# A nanobody against a Methanothrix plasmid stabilization system protein

The starting design is a nanobody (VHH) that sits mainly on a helical face of its target, a plasmid stabilization system protein from Methanothrix. None of these binders has been made or tested; all structures and binding effects are computed.

Target sequence: MTYTLIILPRAQKYLDELGEDDIKKIGSGIEELKKNPYRSRPLVDIKKLRGFRSPPMYRLRVGRHRLRYFGIGCGIISLRRPKERYT

Starting design: QVQLQESGGGLVQTGGSLRLSCKASGRAFSTYSIAWSRQAPGKQREFVASISWTGGSTYYSGSVKGRFTVSRDNAKETVYLQMNDLKPEDSAVYYCAANYFLDGTGDLDEYNYWGRGTQVTVSS

Predicted starting complex, target first:
Amino acid sequence: MTYTLIILPRAQKYLDELGEDDIKKIGSGIEELKKNPYRSRPLVDIKKLRGFRSPPMYRLRVGRHRLRYFGIGCGIISLRRPKERYT
Amino acid sequence: QVQLQESGGGLVQTGGSLRLSCKASGRAFSTYSIAWSRQAPGKQREFVASISWTGGSTYYSGSVKGRFTVSRDNAKETVYLQMNDLKPEDSAVYYCAANYFLDGTGDLDEYNYWGRGTQVTVSS
Repeated sequence: MTYTLIILPRAQKYLDELGEDDIKKIGSGIEELKKNPYRSRPLVDIKKLRGFRSPPMYRLRVGRHRLRYFGIGCGIISLRRPKERYT
Repeated sequence: QVQLQESGGGLVQTGGSLRLSCKASGRAFSTYSIAWSRQAPGKQREFVASISWTGGSTYYSGSVKGRFTVSRDNAKETVYLQMNDLKPEDSAVYYCAANYFLDGTGDLDEYNYWGRGTQVTVSS
């Protein structure tokens, strides 16, 4: 299964504000998502988010960053800032 | 955010060669995937070639495959397009474009940062 990456504008703005080392760590995590975006595994910290069903939403953790995405053969990524609250 | 500047365009005879450069300035060049596109007068912009942020994936349109080569030099923050065996139909303004982490699929809508372009003219 091949997964296409789409980075939403909110995530692009977030990446534009980060230091290069953090961006590279996020990129390494994204490369792992392209292999399998659903299964959590050693060094690939994936969680299916509760309350999202159409479509289901997942979260990859990379250090203090959380990448949220959909599992419909198409990667959609929305990055969470360190102090952003989720309700 | 990245700023992109193309260079190396010019006038060349059919069968000739040119090397375009896409110099990125700003920050985090090594995290951007780069695509080359082109647009001739009265035509839609078309995909030419792409290179992933890691350099591990390159893609070419059918019209340029075997004649053009895309490469990157992260130390110089530059992506190159080596164009060989040029034909009049290759005449266009060539643009480079960037976005984070893409593998490149020929879909120019995936690229959000665009350069100003460099003119390539191939004479008969």

Numbering is sequential along each chain, with no antibody scheme. The binder's CDR1 loop lies along target Asp16 to Lys24, and Trp53 of CDR2 covers target Gly27 and Glu31. CDR3 sets Tyr100 and Phe101 on a hydrophobic patch around target Leu15 and Ile23, flanked by polar contacts. Each design mutates the best one so far, called the parent, and only improvements are carried forward.

Design 1 is N99Q + D103N. In CDR3, Asn99 grazes target Gln12, while Asp103 forms a salt bridge with target Lys34 but lies near target Glu31. If these mutations were made, predicted binding would probably improve. Gln99 hydrogen-bonds to Gln12, and Asn103 to Lys34. Longer reach and relief of charge repulsion may both help. This design becomes the parent.

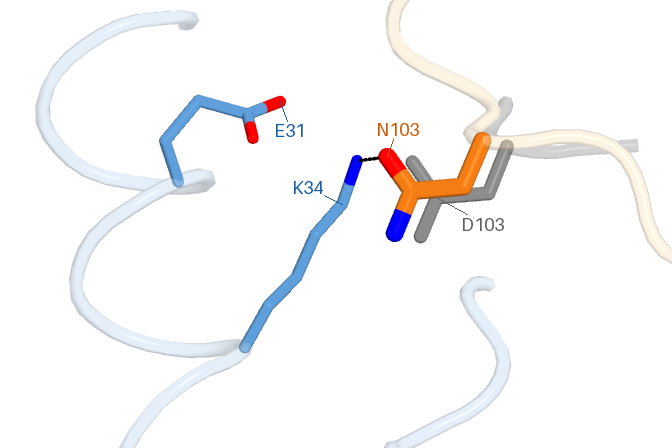
D103N beside target Glu31 and Lys34, with the old side chain gray, the new one orange and target residues blue. The close-ups each come from a single predicted structure, whose polar contacts are dashed; some don't hold up in repeat predictions, and the text doesn't count them.

Design 2 is Y100P + N103Y. Binder Tyr100 rests on target Gln12, Leu15 and Ile23 and hydrogen-bonds to target Asp16; binder Asn103 holds target Lys34. In the predictions, the pair appears to compromise binding severely. No reliable pose emerges, though proline would remove the ring and hydroxyl and could distort the loop.

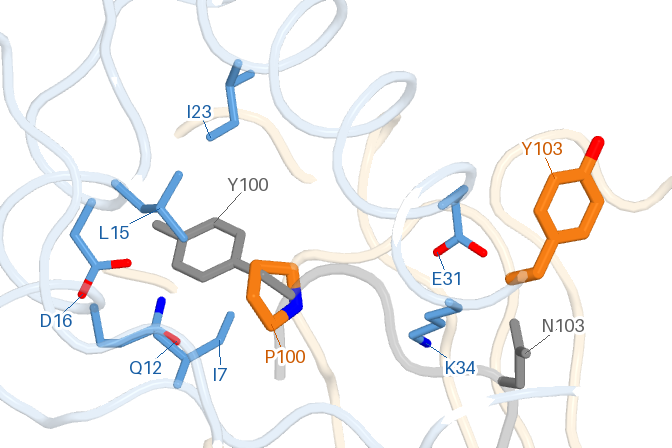
Y100P + N103Y with target residues including Leu15, Asp16 and Lys34.

Design 3 is Y100A + L102Y, replacing the same tyrosine and a CDR3 leucine that touches target Leu5. Once these are in the sequence, affinity is expected to be lower. The binder shifts, bringing Ala100 to target Ile7 and Tyr102 to target Thr4 and Ile6. Alanine is probably too small to anchor the original position.

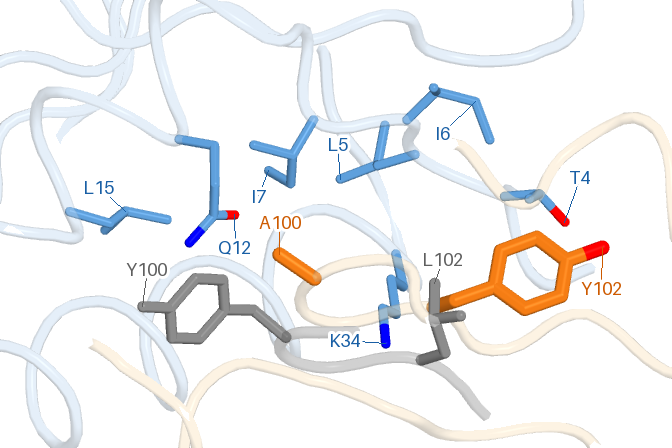
Y100A + L102Y with target residues including Thr4, Leu5, Ile6 and Ile7.

Design 4 is F101R + Y113E. Binder Phe101 nestles among target Leu5, Leu15, Ile23, Ile26, Gly27 and Ile30, and binder Tyr113 hydrogen-bonds to target Gln12 and Asp16. Judged against the parent, the modelled hold is far looser. The binder sits differently, with Arg101 skimming target Glu31 and Lys34 and Glu113 lacking a lasting partner. Charge likely suits the hydrophobic patch poorly, and glutamate may repel Asp16.

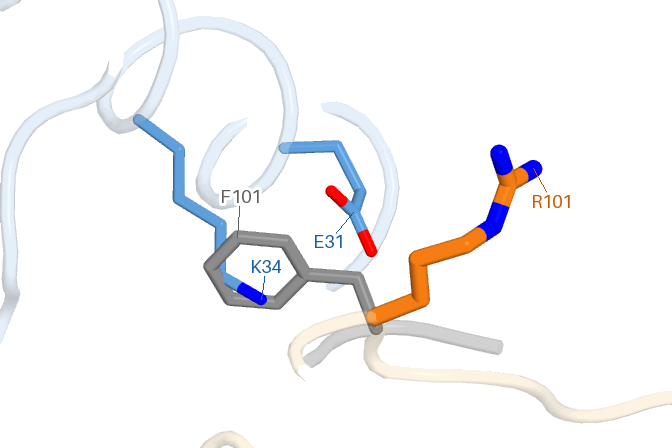
F101R near target Glu31 and Lys34, with the old binder laid onto the new pose.

Design 5 is W53R + N112Q. Binder Trp53 covers target Gly27 and hydrogen-bonds to target Glu31; binder Asn112 hydrogen-bonds to target Gln12. If both were changed, predicted binding would probably be badly compromised. The pose is too uncertain to interpret, but a flat ring may cover the exposed helix at glycine better than arginine can.

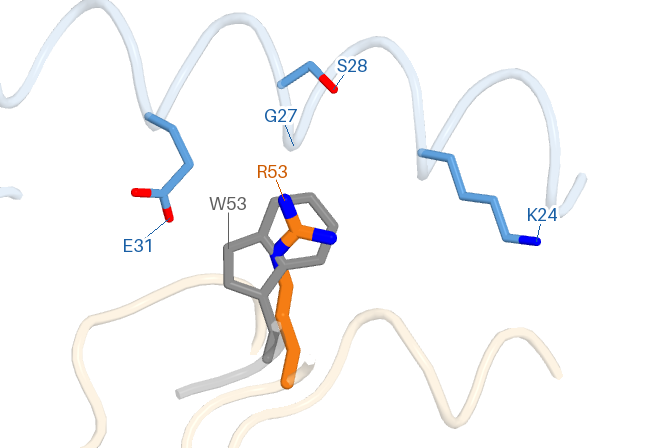
W53R with target Lys24, Gly27, Ser28 and Glu31.

Design 6 is S30P + T31E. In CDR1, Ser30 hydrogen-bonds to target Glu20, and Thr31 leans on target Ile23 and Lys24. As computed, the pair appears to weaken binding. Glu31 of the binder keeps threonine's contacts, but its Pro30 and Ala28 lose Glu20. Removing the serine hydroxyl may loosen this loop.

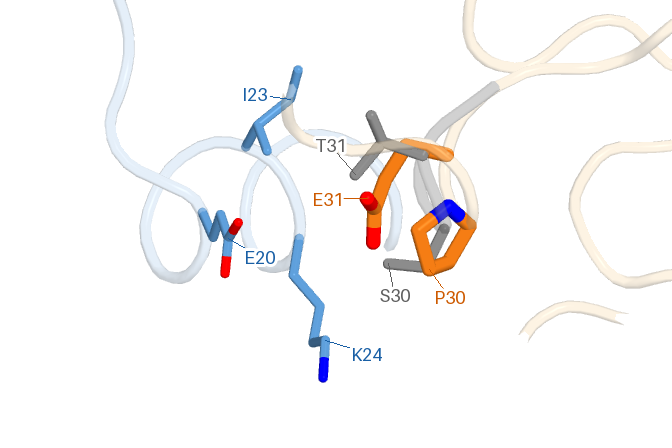
S30P + T31E with target Glu20, Ile23 and Lys24.

Design 7 is R27M + F101I. Binder Arg27 hydrogen-bonds to the backbone of target Asp16 and Leu18, while Phe101 fills the hydrophobic patch. With both mutations in place, predicted affinity is lower. Met27 makes no lasting contact, and Ile101 reaches only target Gly27 and Glu31, which binder Trp53 gives up. Lost hydrogen bonds and an uncovered patch could each contribute.

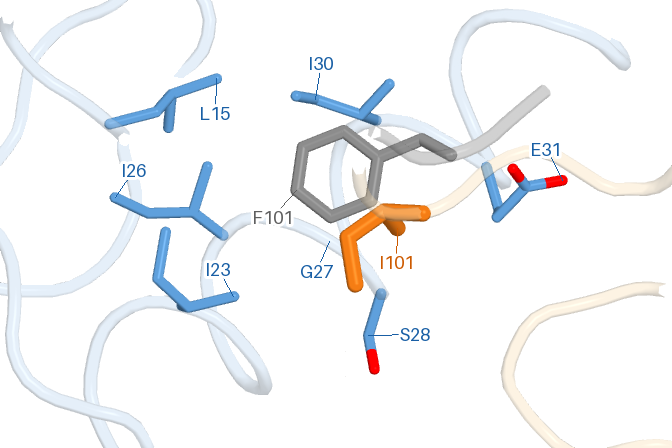
F101I with target residues including Ile23, Gly27, Ile30 and Glu31.

Design 8 is Y100M + N103D, changing the binder's hydrogen-bond partners for target Asp16 and Lys34. Against the parent, its computed hold is much looser. Met100 still touches target Leu15 and Ile23 but loses the bonds to Asp16. Asp103 regains its salt bridge along with its closeness to target Glu31. Hydrophobic contact alone seems insufficient at position 100, and repulsion may add to the cost.

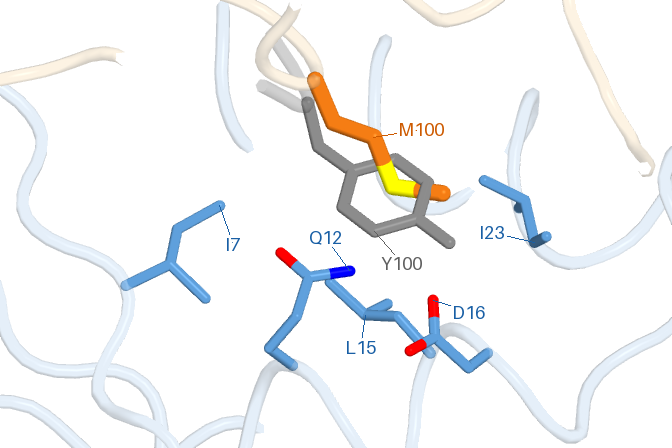
Y100M with target Ile7, Gln12, Leu15, Asp16 and Ile23.

Design 9 is Q99V + F101W. Binder Gln99 hydrogen-bonds to target Gln12, and Phe101 occupies the patch with its backbone bonded to target Lys34. If these mutations were made, binding would be expected to suffer greatly. Val99 only brushes target Ile7. Trp101 covers most of the patch and bonds to the backbone of target Ile23, but loses Lys34. The larger ring may fit awkwardly, or the missing Gln12 bond may matter.

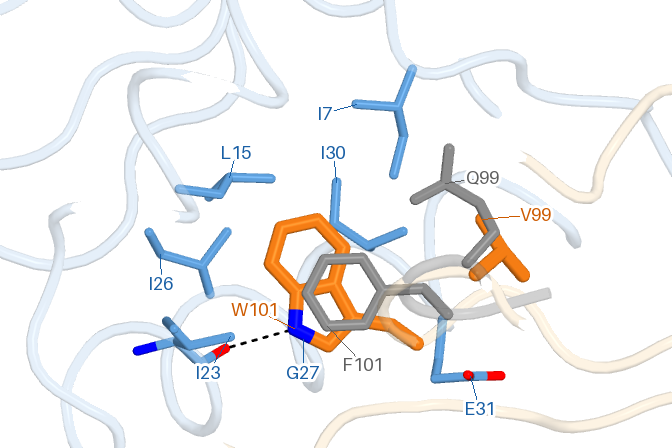
Q99V + F101W with target residues including Ile7, Leu15, Ile23 and Ile30.

Design 10 is A28T + L102Y. Binder Ala28 touches target Glu20, and Leu102 touches target Leu5. The modelling suggests that the pair compromises binding. Thr28 keeps its contact, Tyr102 makes only glancing ones, and binder Ser30 loses its bond to Glu20. Extra bulk may nudge both loops out of place.

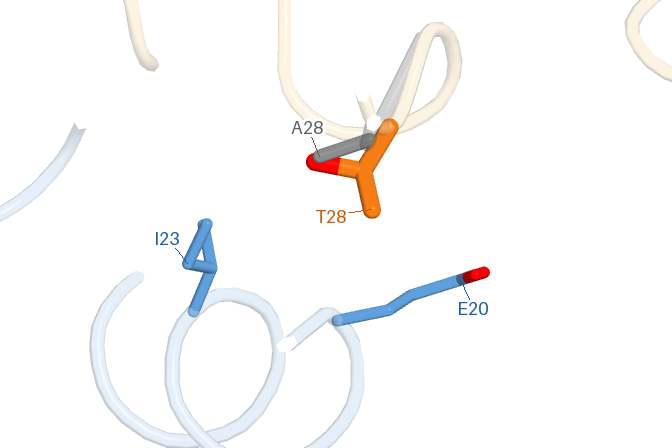
A28T with target Glu20 and Ile23.

Design 11 is T31G + N112T. Binder Thr31 lies against target Ile23 and Lys24, and Asn112 hydrogen-bonds to target Gln12. Once both mutations are in, affinity is predicted to be higher. Gly31 scarcely meets Ile23, and Thr112 touches Gln12 without the bond. The gains lie nearby: binder Ala28 reaches Ile23, the backbone of Phe29 bonds to target Glu20, and Arg27 switches to the backbone of target Glu17. Glycine may let CDR1 settle closer, though its effect is not isolated. This design becomes the parent.

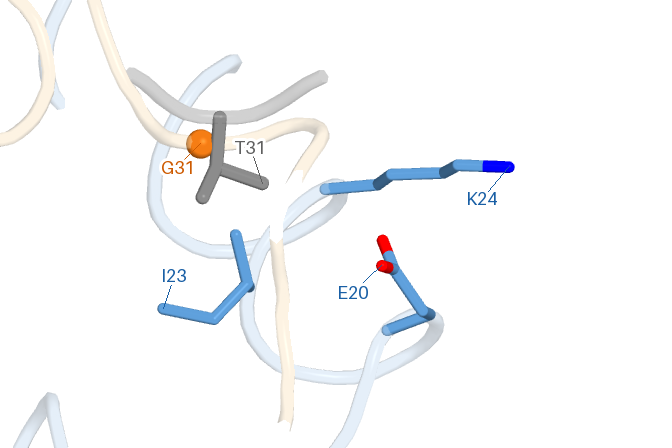
T31G with target Glu20, Ile23 and Lys24.

Design 12 is Y100F + F101Y, moving a hydroxyl from the binder ring that bonds to target Asp16 to the ring in the hydrophobic patch. Judged against the parent, the predicted hold is far looser. The binder shifts: Phe100 takes over the patch and Tyr101 hydrogen-bonds to target Ser28. The patch seems to prefer a ring without a polar group.

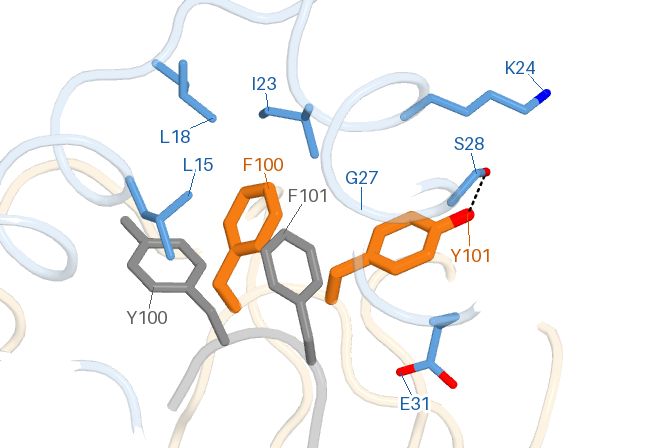
Y100F + F101Y with target residues including Leu15, Ile23, Gly27 and Ser28.

Design 13 is R27K + Y100I. Binder Arg27 bonds to the backbone of target Glu17, while Tyr100 spans target Ile7, Gln12, Leu15, Asp16 and Ile23. If both were replaced, modelled binding would probably be compromised. Lys27 touches Glu17 without the bond, Ile100 keeps only Leu15, and CDR1 loses its backbone bonds to target Glu20. Shorter reach and lost hydrogen bonding are plausible causes.

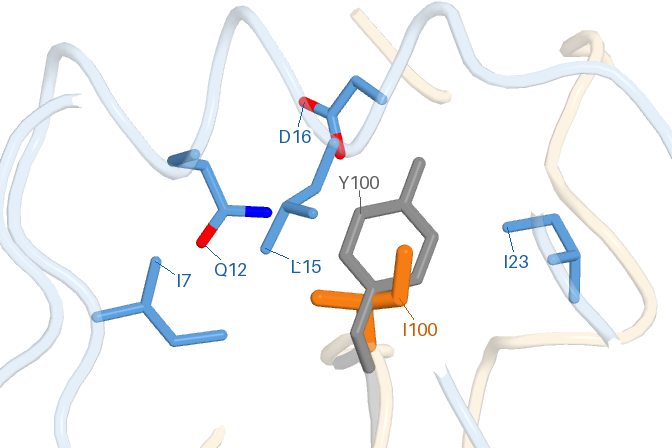
Y100I with target Ile7, Gln12, Leu15, Asp16 and Ile23.

Design 14 is S30K + L102S. Binder Ser30 holds target Glu20 through both backbone and side chain, while Leu102 now only grazes target Lys34. By prediction, the pair appears to weaken binding. Ser102 remains marginal, and Lys30 touches Glu20 without hydrogen bonds, close to target Lys24. Those lost bonds and the neighboring positive charge likely outweigh any attraction to Glu20.

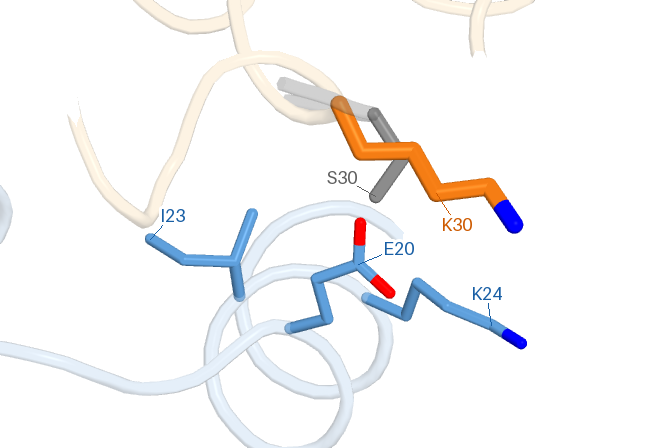
S30K with target Glu20, Ile23 and Lys24.

Design 15 is F101Y + Y113H, altering the binder ring in the patch and the tyrosine bonded to target Gln12 and Asp16. Once these are in the sequence, expected affinity is much lower. There is no trustworthy pose to explain why, though a hydroxyl in the patch could again be costly.

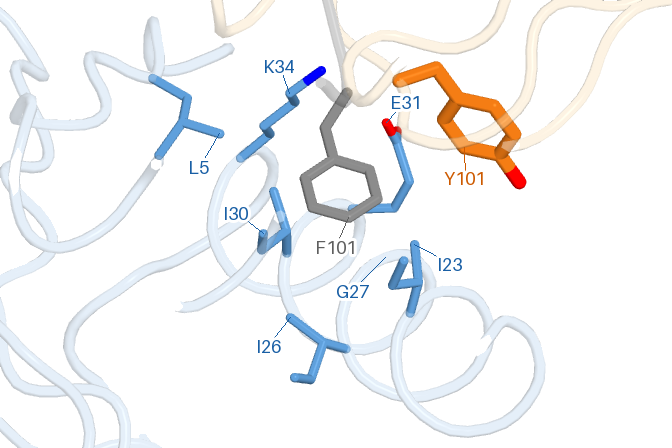
F101Y with target residues including Leu5, Ile23, Ile26 and Ile30.

Design 16 is G31T + Q99N, restoring two starting residues. Binder Gly31 grazes target Ile23, and Gln99 bonds to target Gln12. Compared with the parent, the computed hold is looser. Asn99 still bonds to Gln12 and Thr31 rests on Ile23, but the CDR1 contacts gained in design 11 disappear. This supports the idea that a side chain at position 31 obstructs the loop.

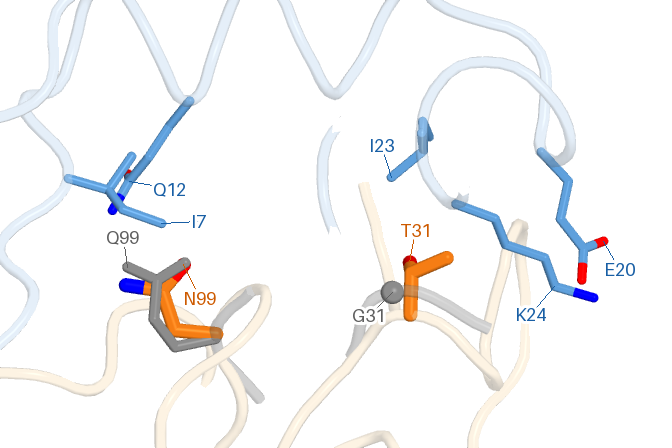
G31T + Q99N with target residues including Gln12, Glu20 and Ile23.

Design 17 is A28F + G31L. Binder Ala28 sits against target Glu20 and Ile23, with Gly31 just reaching the latter. If these mutations were made, predicted binding would probably fall sharply. Phe28 adds target Gly19 and Leu31 meets target Ile23 and Lys24, but CDR1 loses hydrogen bonds to target Glu17 and Glu20. The larger side chains may prop the loop away.

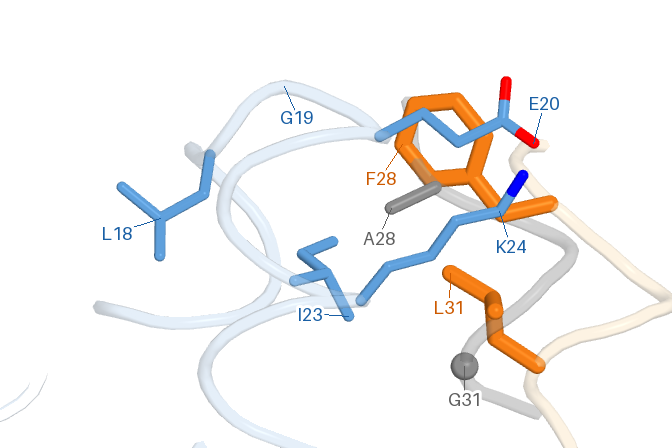
A28F + G31L with target Leu18, Gly19, Glu20, Ile23 and Lys24.

The best overall is design 11, which carries T31G + N99Q + D103N + N112T. It is predicted to bind far better than the start, with moderate confidence in the modelled interface.

Final design: QVQLQESGGGLVQTGGSLRLSCKASGRAFSGYSIAWSRQAPGKQREFVASISWTGGSTYYSGSVKGRFTVSRDNAKETVYLQMNDLKPEDSAVYYCAAQYFLNGTGDLDEYTYWGRGTQVTVSS

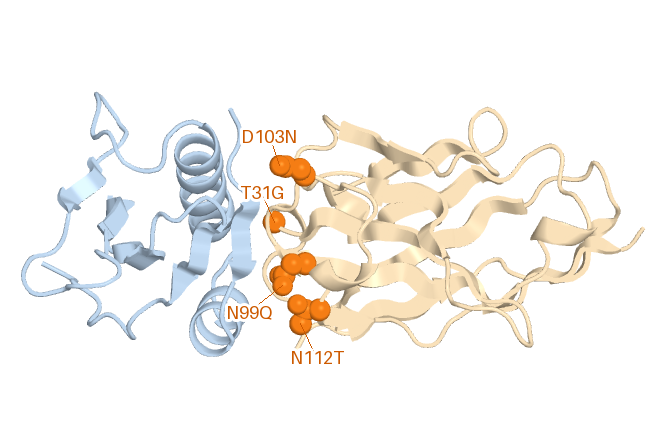
The final complex, with the target pale blue, the binder pale orange and side chains that differ from the start as orange spheres.

Because mutations come in pairs, preferences at single positions remain inferences. The predictions favor an aromatic center on the binder: Phe101 in the hydrophobic patch, Tyr100 joining that patch to target Asp16, and Trp53 over target Gly27 and Glu31. Around it they favor neutral polar residues, with Gln99, Thr112 and Tyr113 at target Gln12 and Asn103 at target Lys34. In CDR1 they favor Arg27 for reaching the target backbone, and small residues (Ala28, Ser30, Gly31) that let the loop hydrogen-bond to target Glu20. They disfavor replacing either central CDR3 ring, even with another aromatic, adding bulk to CDR1, or placing like charges beside target Lys24 or Glu31.